# Fitting a nanobody to a Streptomyces EndoU protein

How does a binder cover greasy side chains while satisfying the charges and backbone groups around them? That is the problem at this site on a bacterial EndoU nuclease domain-containing protein from Streptomyces, where helices, strands and loops form a chemically mixed surface.

Target sequence: MDLGGGWYRSPEGLDYGSGSAEGHRITHVMQYTRDNPAKPAHGVFDTGNQGVLETVDEAWNRRAAAVSVNQQGARTTYIIPMARQVGYNPGEEYISITVEHGNEVITAFPRSWN

Starting nanobody: EVQLVESGGGLVQPGGSLRLSCAASGRLSNIYEMGWYRQAPGKGRELVAGIITRNGRTGYADSVKGRFTISRDNAKNTLYLQMNSLRPEDTAVYYCAFLDELTVGGVILFQIYWGQGTLVTVSS

Structures and binding outcomes here are all computed, with no experiment behind them. Numbering runs sequentially along each chain rather than by an antibody scheme. Each design mutates the running best nanobody and is compared with it.

## Ile108 to Tyr and Ile112 to Phe

Do these two CDR3 mutations make the binder stick better?

No, predicted binding is worse. Position 108 trades the target's Thr27 for His24. Position 112 keeps target Val44, Tyr88 and a backbone hydrogen bond to Phe45, but loses Asp46. The rings may fit less neatly than isoleucine, though neither can be blamed alone.

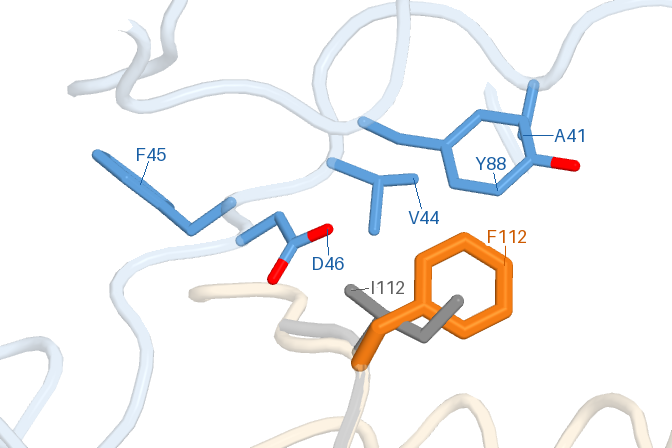
Ile112 to Phe beside target Val44, Asp46 and Tyr88, with the old side chain gray, the new one orange and target residues blue. Only one of the repeated predictions is pictured each time, with dashes for its possible hydrogen bonds; the text follows the consensus of the predictions, so the two can differ.

## Val104 to Gly

What happens to binding with glycine at this CDR3 position?

It is predicted to fall sharply. Valine rests against the target's Tyr8, Tyr16 and Leu53, whereas glycine only grazes Gly17, and the binder shifts. Removing the side chain probably removes a hydrophobic anchor.

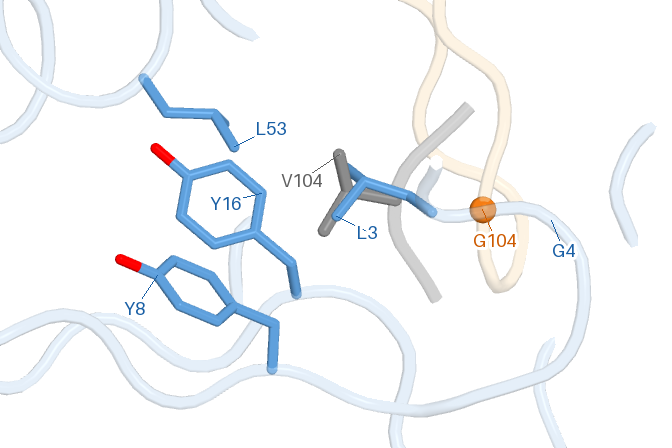
Val104 to Gly near target Tyr8, Tyr16 and Leu53.

## Glu101 to Ile

Would skipping this mutation mean missing a better binder?

No, modelled binding declines steeply. Glu101, in CDR3, has no steady target contact, yet the isoleucine design cannot be placed reliably. The contacts do not explain the loss.

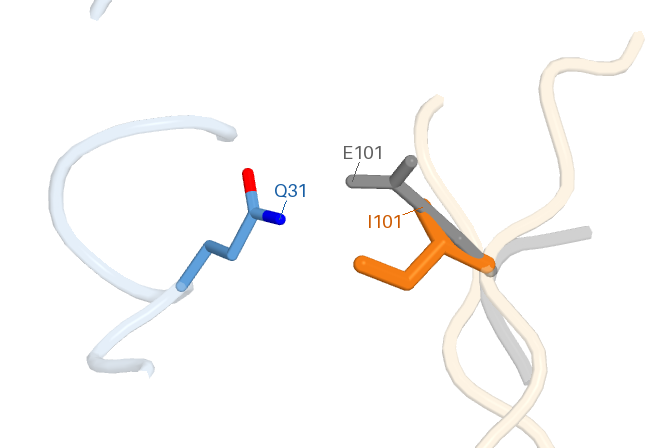
Glu101 to Ile, laid onto the earlier design's pose near target Gln31.

## Glu101 to Leu

Is leucine here a help, a hindrance or neither?

A large hindrance in the prediction, again without a dependable binding arrangement. Two differently shaped hydrophobic replacements fare alike, suggesting that glutamate's charge or polarity matters.

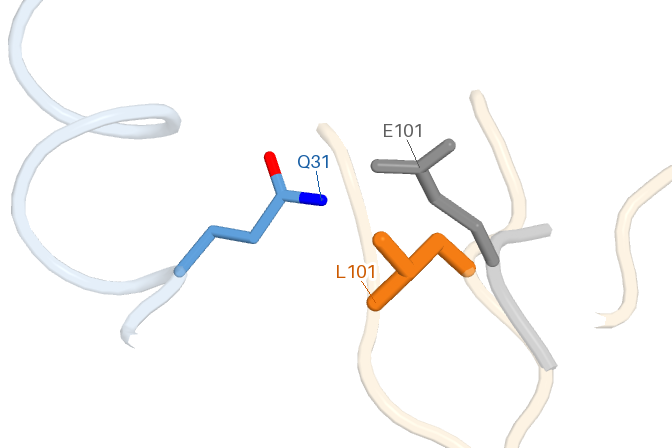
Glu101 to Leu, overlaid on the earlier design's pose beside target Gln31.

## Tyr32 to Arg

Does arginine at this CDR1 position strengthen binding?

Yes, predicted binding improves, and this becomes the running best. The binder's tyrosine only brushes target Val44, and arginine finds no steady partner. Its neighbor Glu33, however, now lies against target Arg34, so the benefit may be indirect.

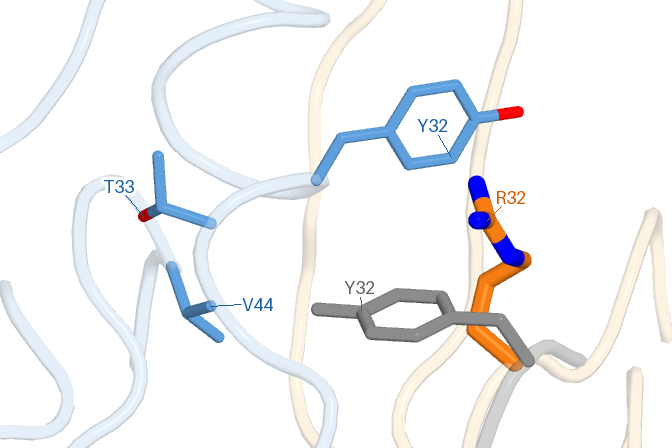
The binder's Tyr32 to Arg, with the target's own Tyr32, Thr33 and Val44.

## Leu109 to Val

What happens if this CDR3 side chain is shortened?

Computed binding decreases. Valine keeps target Val52 and adds Phe45, while binder Glu33 and Phe110 pick up the target's Tyr32. But binder Ile108 and Phe110 both leave target Thr27, a disturbance that may outweigh the gains.

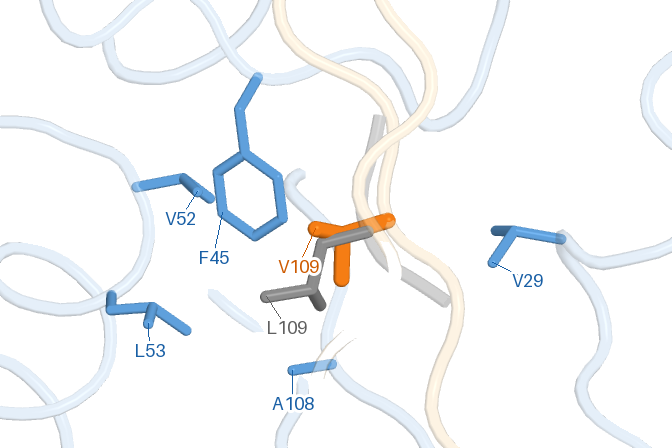
Leu109 to Val among target Phe45, Val52 and Leu53.

## Leu102 to Trp

Would I lose a better binder by leaving this one out?

No, it is expected to bind far less well. Tryptophan presses on target Val52, which leucine only skims. Further along CDR3, Gly106 loses its backbone hydrogen bond to target Gly17, and the packing on target Thr27 disappears. The bulky ring seems to displace the loop.

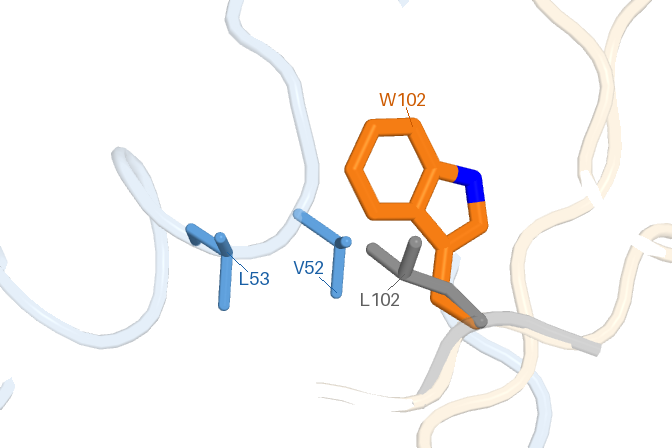
Leu102 to Trp beside target Val52 and Leu53.

## Leu109 to Tyr

What is the verdict on tyrosine at 109?

A predicted hindrance. Where leucine touches target Val52, tyrosine also reaches Phe45, Leu53, Val56 and Ala108 and hydrogen-bonds to Tyr16. Yet the binder shifts and lets go of target Thr27. More contacts at one residue can apparently cost the loop its fit.

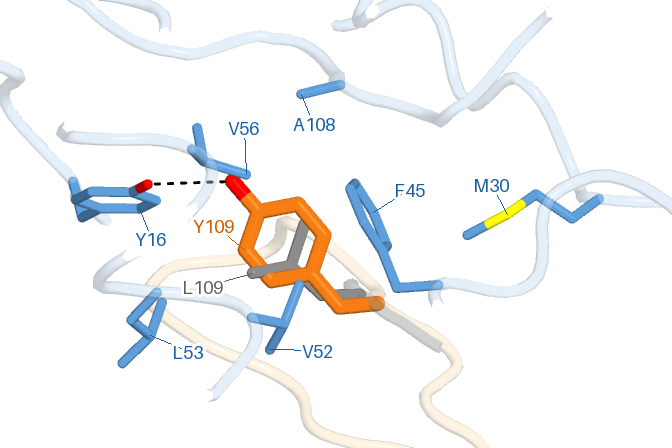
Leu109 to Tyr among target Tyr16, Phe45, Val52 and Val56.

## Ile112 to Arg

Does arginine at 112 give a firmer hold?

No, modelled binding is far worse, with no trustworthy placement. Isoleucine lies against target Val44, Asp46 and Tyr88. A long, charged side chain probably suits this largely nonpolar spot poorly, despite the nearby aspartate.

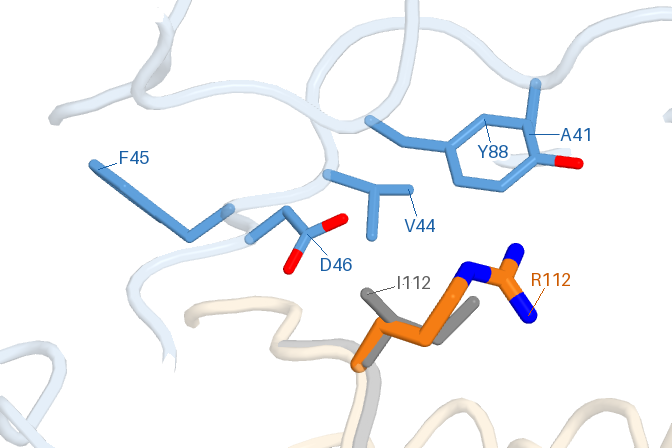
Ile112 to Arg near target Val44, Asp46 and Tyr88.

## Val104 to Gly and Val107 to Ile

How does binding respond to this pair?

It drops steeply in the prediction, and no reliable complex emerges. The valines cover target Tyr8, Tyr16, Leu53 and Val105 between them. Glycine at 104 is damaging in the starting design, and a larger residue at 107 evidently fails to compensate.

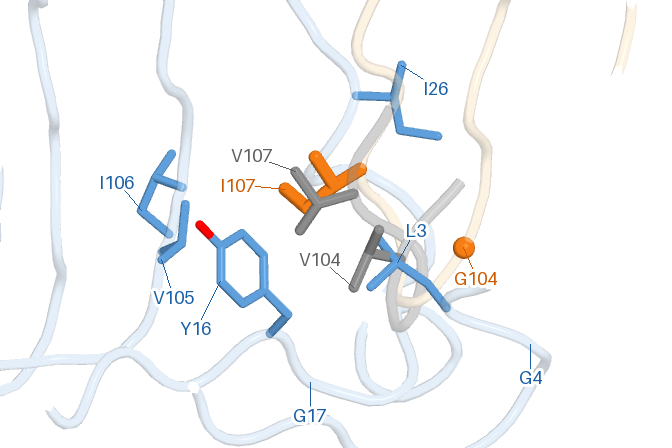
Val104 to Gly and Val107 to Ile near target Tyr16, Gly17 and Val105.

## Arg32 to Ile and Ile112 to Tyr

Would dropping this pair mean overlooking an improvement?

No, computed binding is much poorer and the binder's position is uncertain. The design removes the helpful arginine and puts a large ring where isoleucine meets target Val44 and Tyr88. Either mutation, or both, could be responsible.

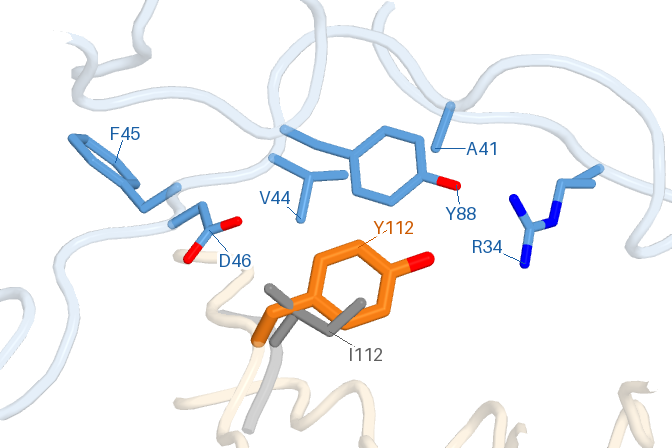
Ile112 to Tyr beside target Val44, Asp46 and Tyr88.

## Glu33 to Arg

Does reversing this CDR1 charge help or hinder?

Neither, really: predicted binding is about the same, so the running best stands. Glutamate's salt bridge to target Arg34 gives way to hydrogen bonds with the backbone of target Asn36 and Lys39, plus packing on Pro37. The exchange appears roughly even.

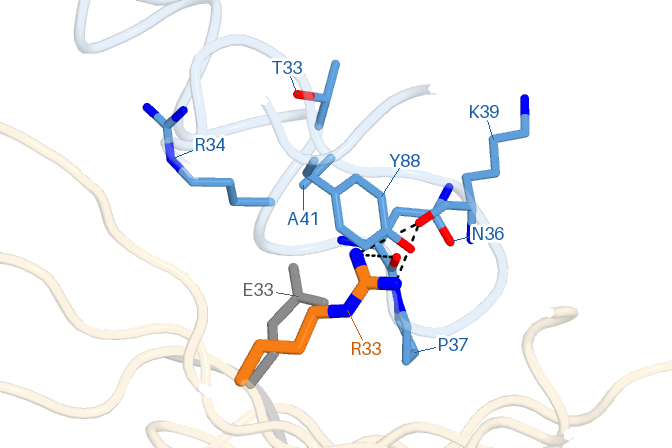
Glu33 to Arg near target Arg34, Asn36, Pro37 and Lys39.

## Glu33 to Arg and Phe110 to Ser

Does the binder stick better with both mutations?

Yes, modelled binding improves, and both enter the running best. Arg33 again leaves the salt bridge for target Pro37 and Lys39. Ser110, in CDR3, gives up target Thr27 but keeps Val44 and the backbone bond to Phase45. Binder Glu101 gains a salt bridge to target Arg34, and binder Gln111 bonds to the backbone of target Val52.

Since Arg33 alone is neutral, serine appears to make the difference, at least in its company. Removing the ring may let the new charge pair form.

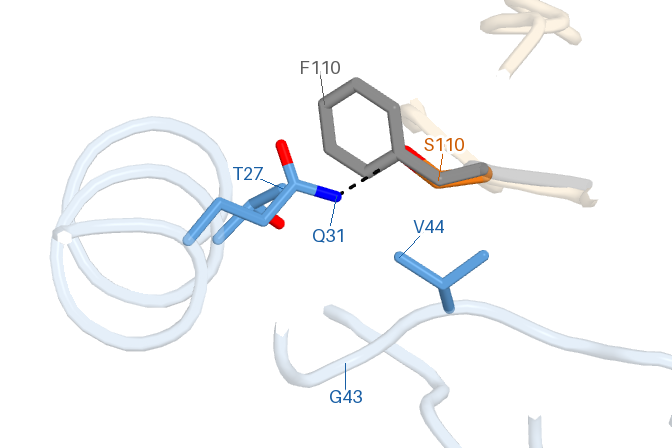
Phe110 to Ser near target Thr27, Gln31 and Val44.

## Val104 to Thr and Val107 to Leu

What happens when both valines change this way?

Predicted binding decreases greatly. Thr104 keeps target Tyr16 and Leu53 but loses Tyr8, while Leu107 trades target Val105 for Thr107. The binder's framework Trp114 also leaves target Tyr88. Added polarity or altered shape could be the cause; this design cannot separate them.

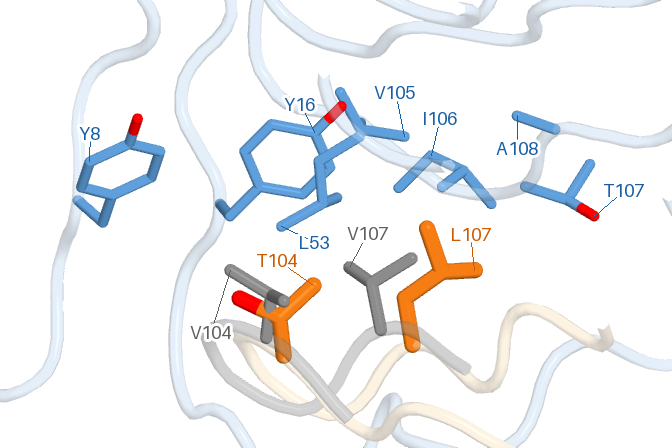
Val104 to Thr and Val107 to Leu beside target Tyr8, Tyr16, Val105 and Thr107.

## Leu109 to His and Ile112 to Leu

Would I miss a stronger binder without this design?

No, expected binding falls sharply, with no convincing placement. Leu109 normally meets target Val52 and Leu53, where histidine may be too polar. Leucine at 112 changes the branching next to a backbone hydrogen bond. Their separate effects are unknown.

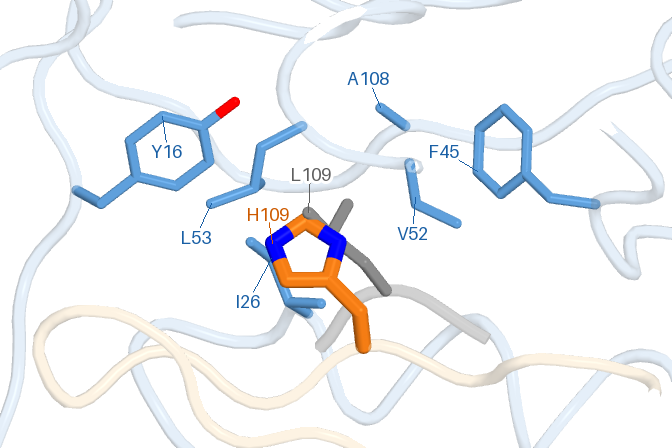
Leu109 to His among target Phe45, Val52 and Leu53.

## Ile112 to Asn

Is asparagine at 112 a help, a hindrance or neither?

A major hindrance, as computed. It keeps target Tyr88 and the backbone bond to Phe45 but loses Val44 and Asp46. A new backbone bond from binder Gly50 to target Pro37 does not make up for this, suggesting that isoleucine's nonpolar packing matters.

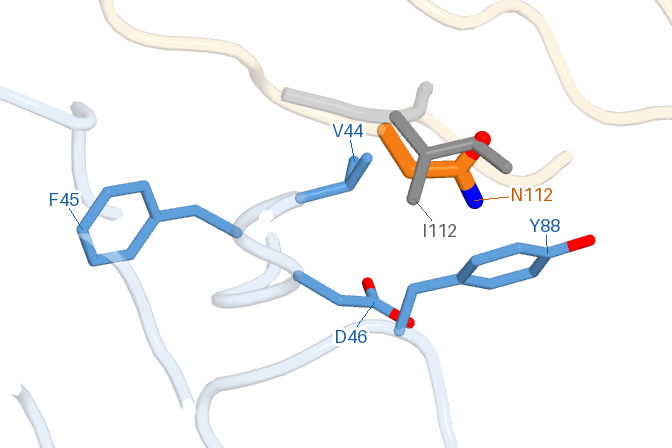
Ile112 to Asn beside target Val44, Phe45, Asp46 and Tyr88.

## Val104 to Asp

Does aspartate at 104 improve the grip?

No, predicted binding is far worse. Packing on target Tyr8, Tyr16 and Leu53 vanishes, and binder Leu102 slips from target Leu53 to Val52. A carboxylate is costly to strip of water, which probably keeps it off this patch.

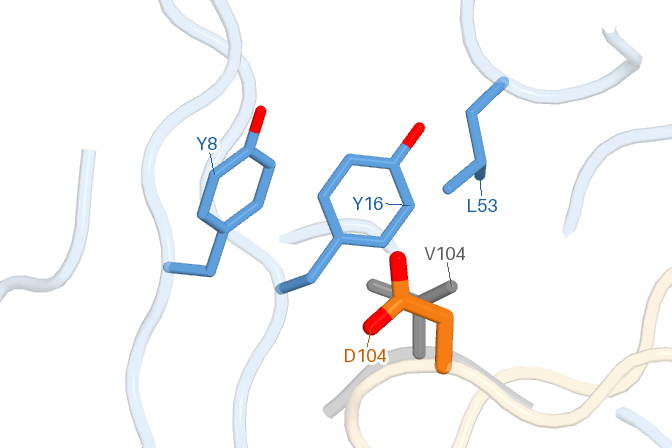
Val104 to Asp near target Tyr8, Tyr16 and Leu53.

## Leu109 to Tyr, alongside Arg33 and Ser110

What does this tyrosine do now that its neighbor is serine?

Modelled binding decreases sharply. Beyond leucine's partners, target Val52 and Leu53, the ring again reaches Tyr16, Phe45, Val56 and Ala108. These contacts do not explain the decline, though crowding is plausible.

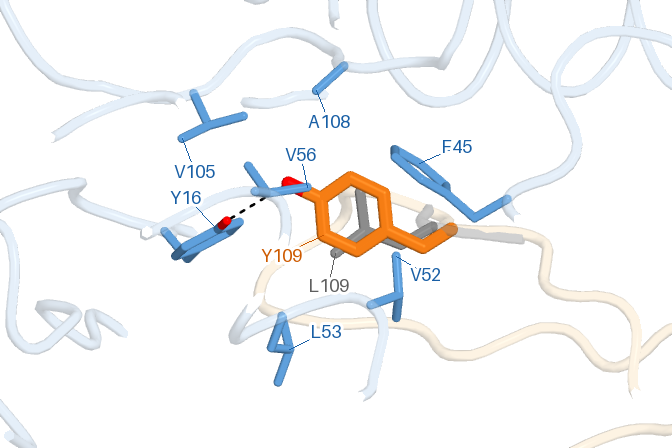
Leu109 to Tyr with target Tyr16, Phe45, Leu53 and Ala108.

## Leu99 to Met

Would passing over this CDR3 mutation mean missing a better binder?

Yes, it is predicted to bind better and becomes the running best. Leucine touches only target Val44, while methionine also reaches Ala41 and Tyr88. Its longer, flexible chain probably fills the space better, even though binder Gln111 loses its hydrogen bond to target Val52.

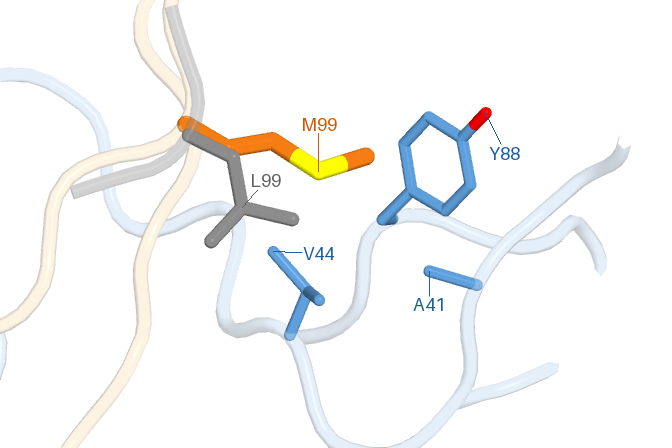
Leu99 to Met beside target Ala41, Val44 and Tyr88.

## What does this target want from a binder?

The best design overall carries Tyr32 to Arg, Glu33 to Arg, Leu99 to Met and Phe110 to Ser. It is predicted to bind far better than the start, with a confidently modelled interface.

Final nanobody: EVQLVESGGGLVQPGGSLRLSCAASGRLSNIRRMGWYRQAPGKGRELVAGIITRNGRTGYADSVKGRFTISRDNAKNTLYLQMNSLRPEDTAVYYCAFMDELTVGGVILSQIYWGQGTLVTVSS

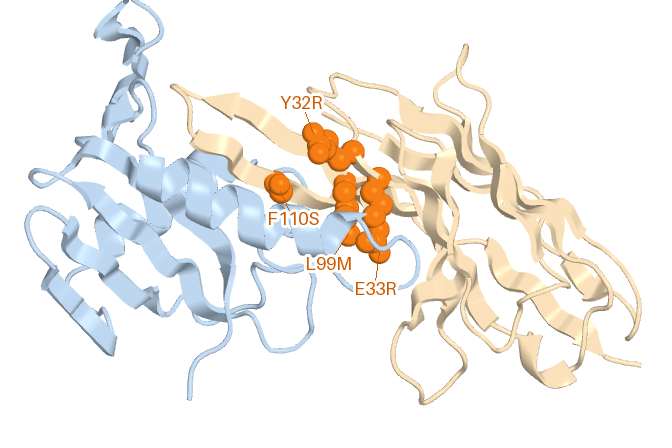
The whole final complex, with the target pale blue, the binder pale orange and the mutated side chains as orange spheres.

The predictions favor a CDR3 that combines backbone pairing with modestly sized hydrophobic side chains. Binder positions 110 and 112 hydrogen-bond to the backbone of target Phe45. Val104, Val107 and Leu109 cover the target's patch around Tyr16 and Leu53, while Met99 and Ile112 share its Val44 and Tyr88.

Around that core, they favor polar residues: Glu101 pairing with target Arg34, a small serine at 110, and arginine at 32, whose benefit seems indirect. Binder Arg33 bonds to the target's backbone but brings no predicted gain alone.

They argue against glycine or charge at 104, polar or charged residues at 112, hydrophobic replacements for Glu101, shortening Leu109, and large rings at 102 or 109, even when those rings touch more of the target.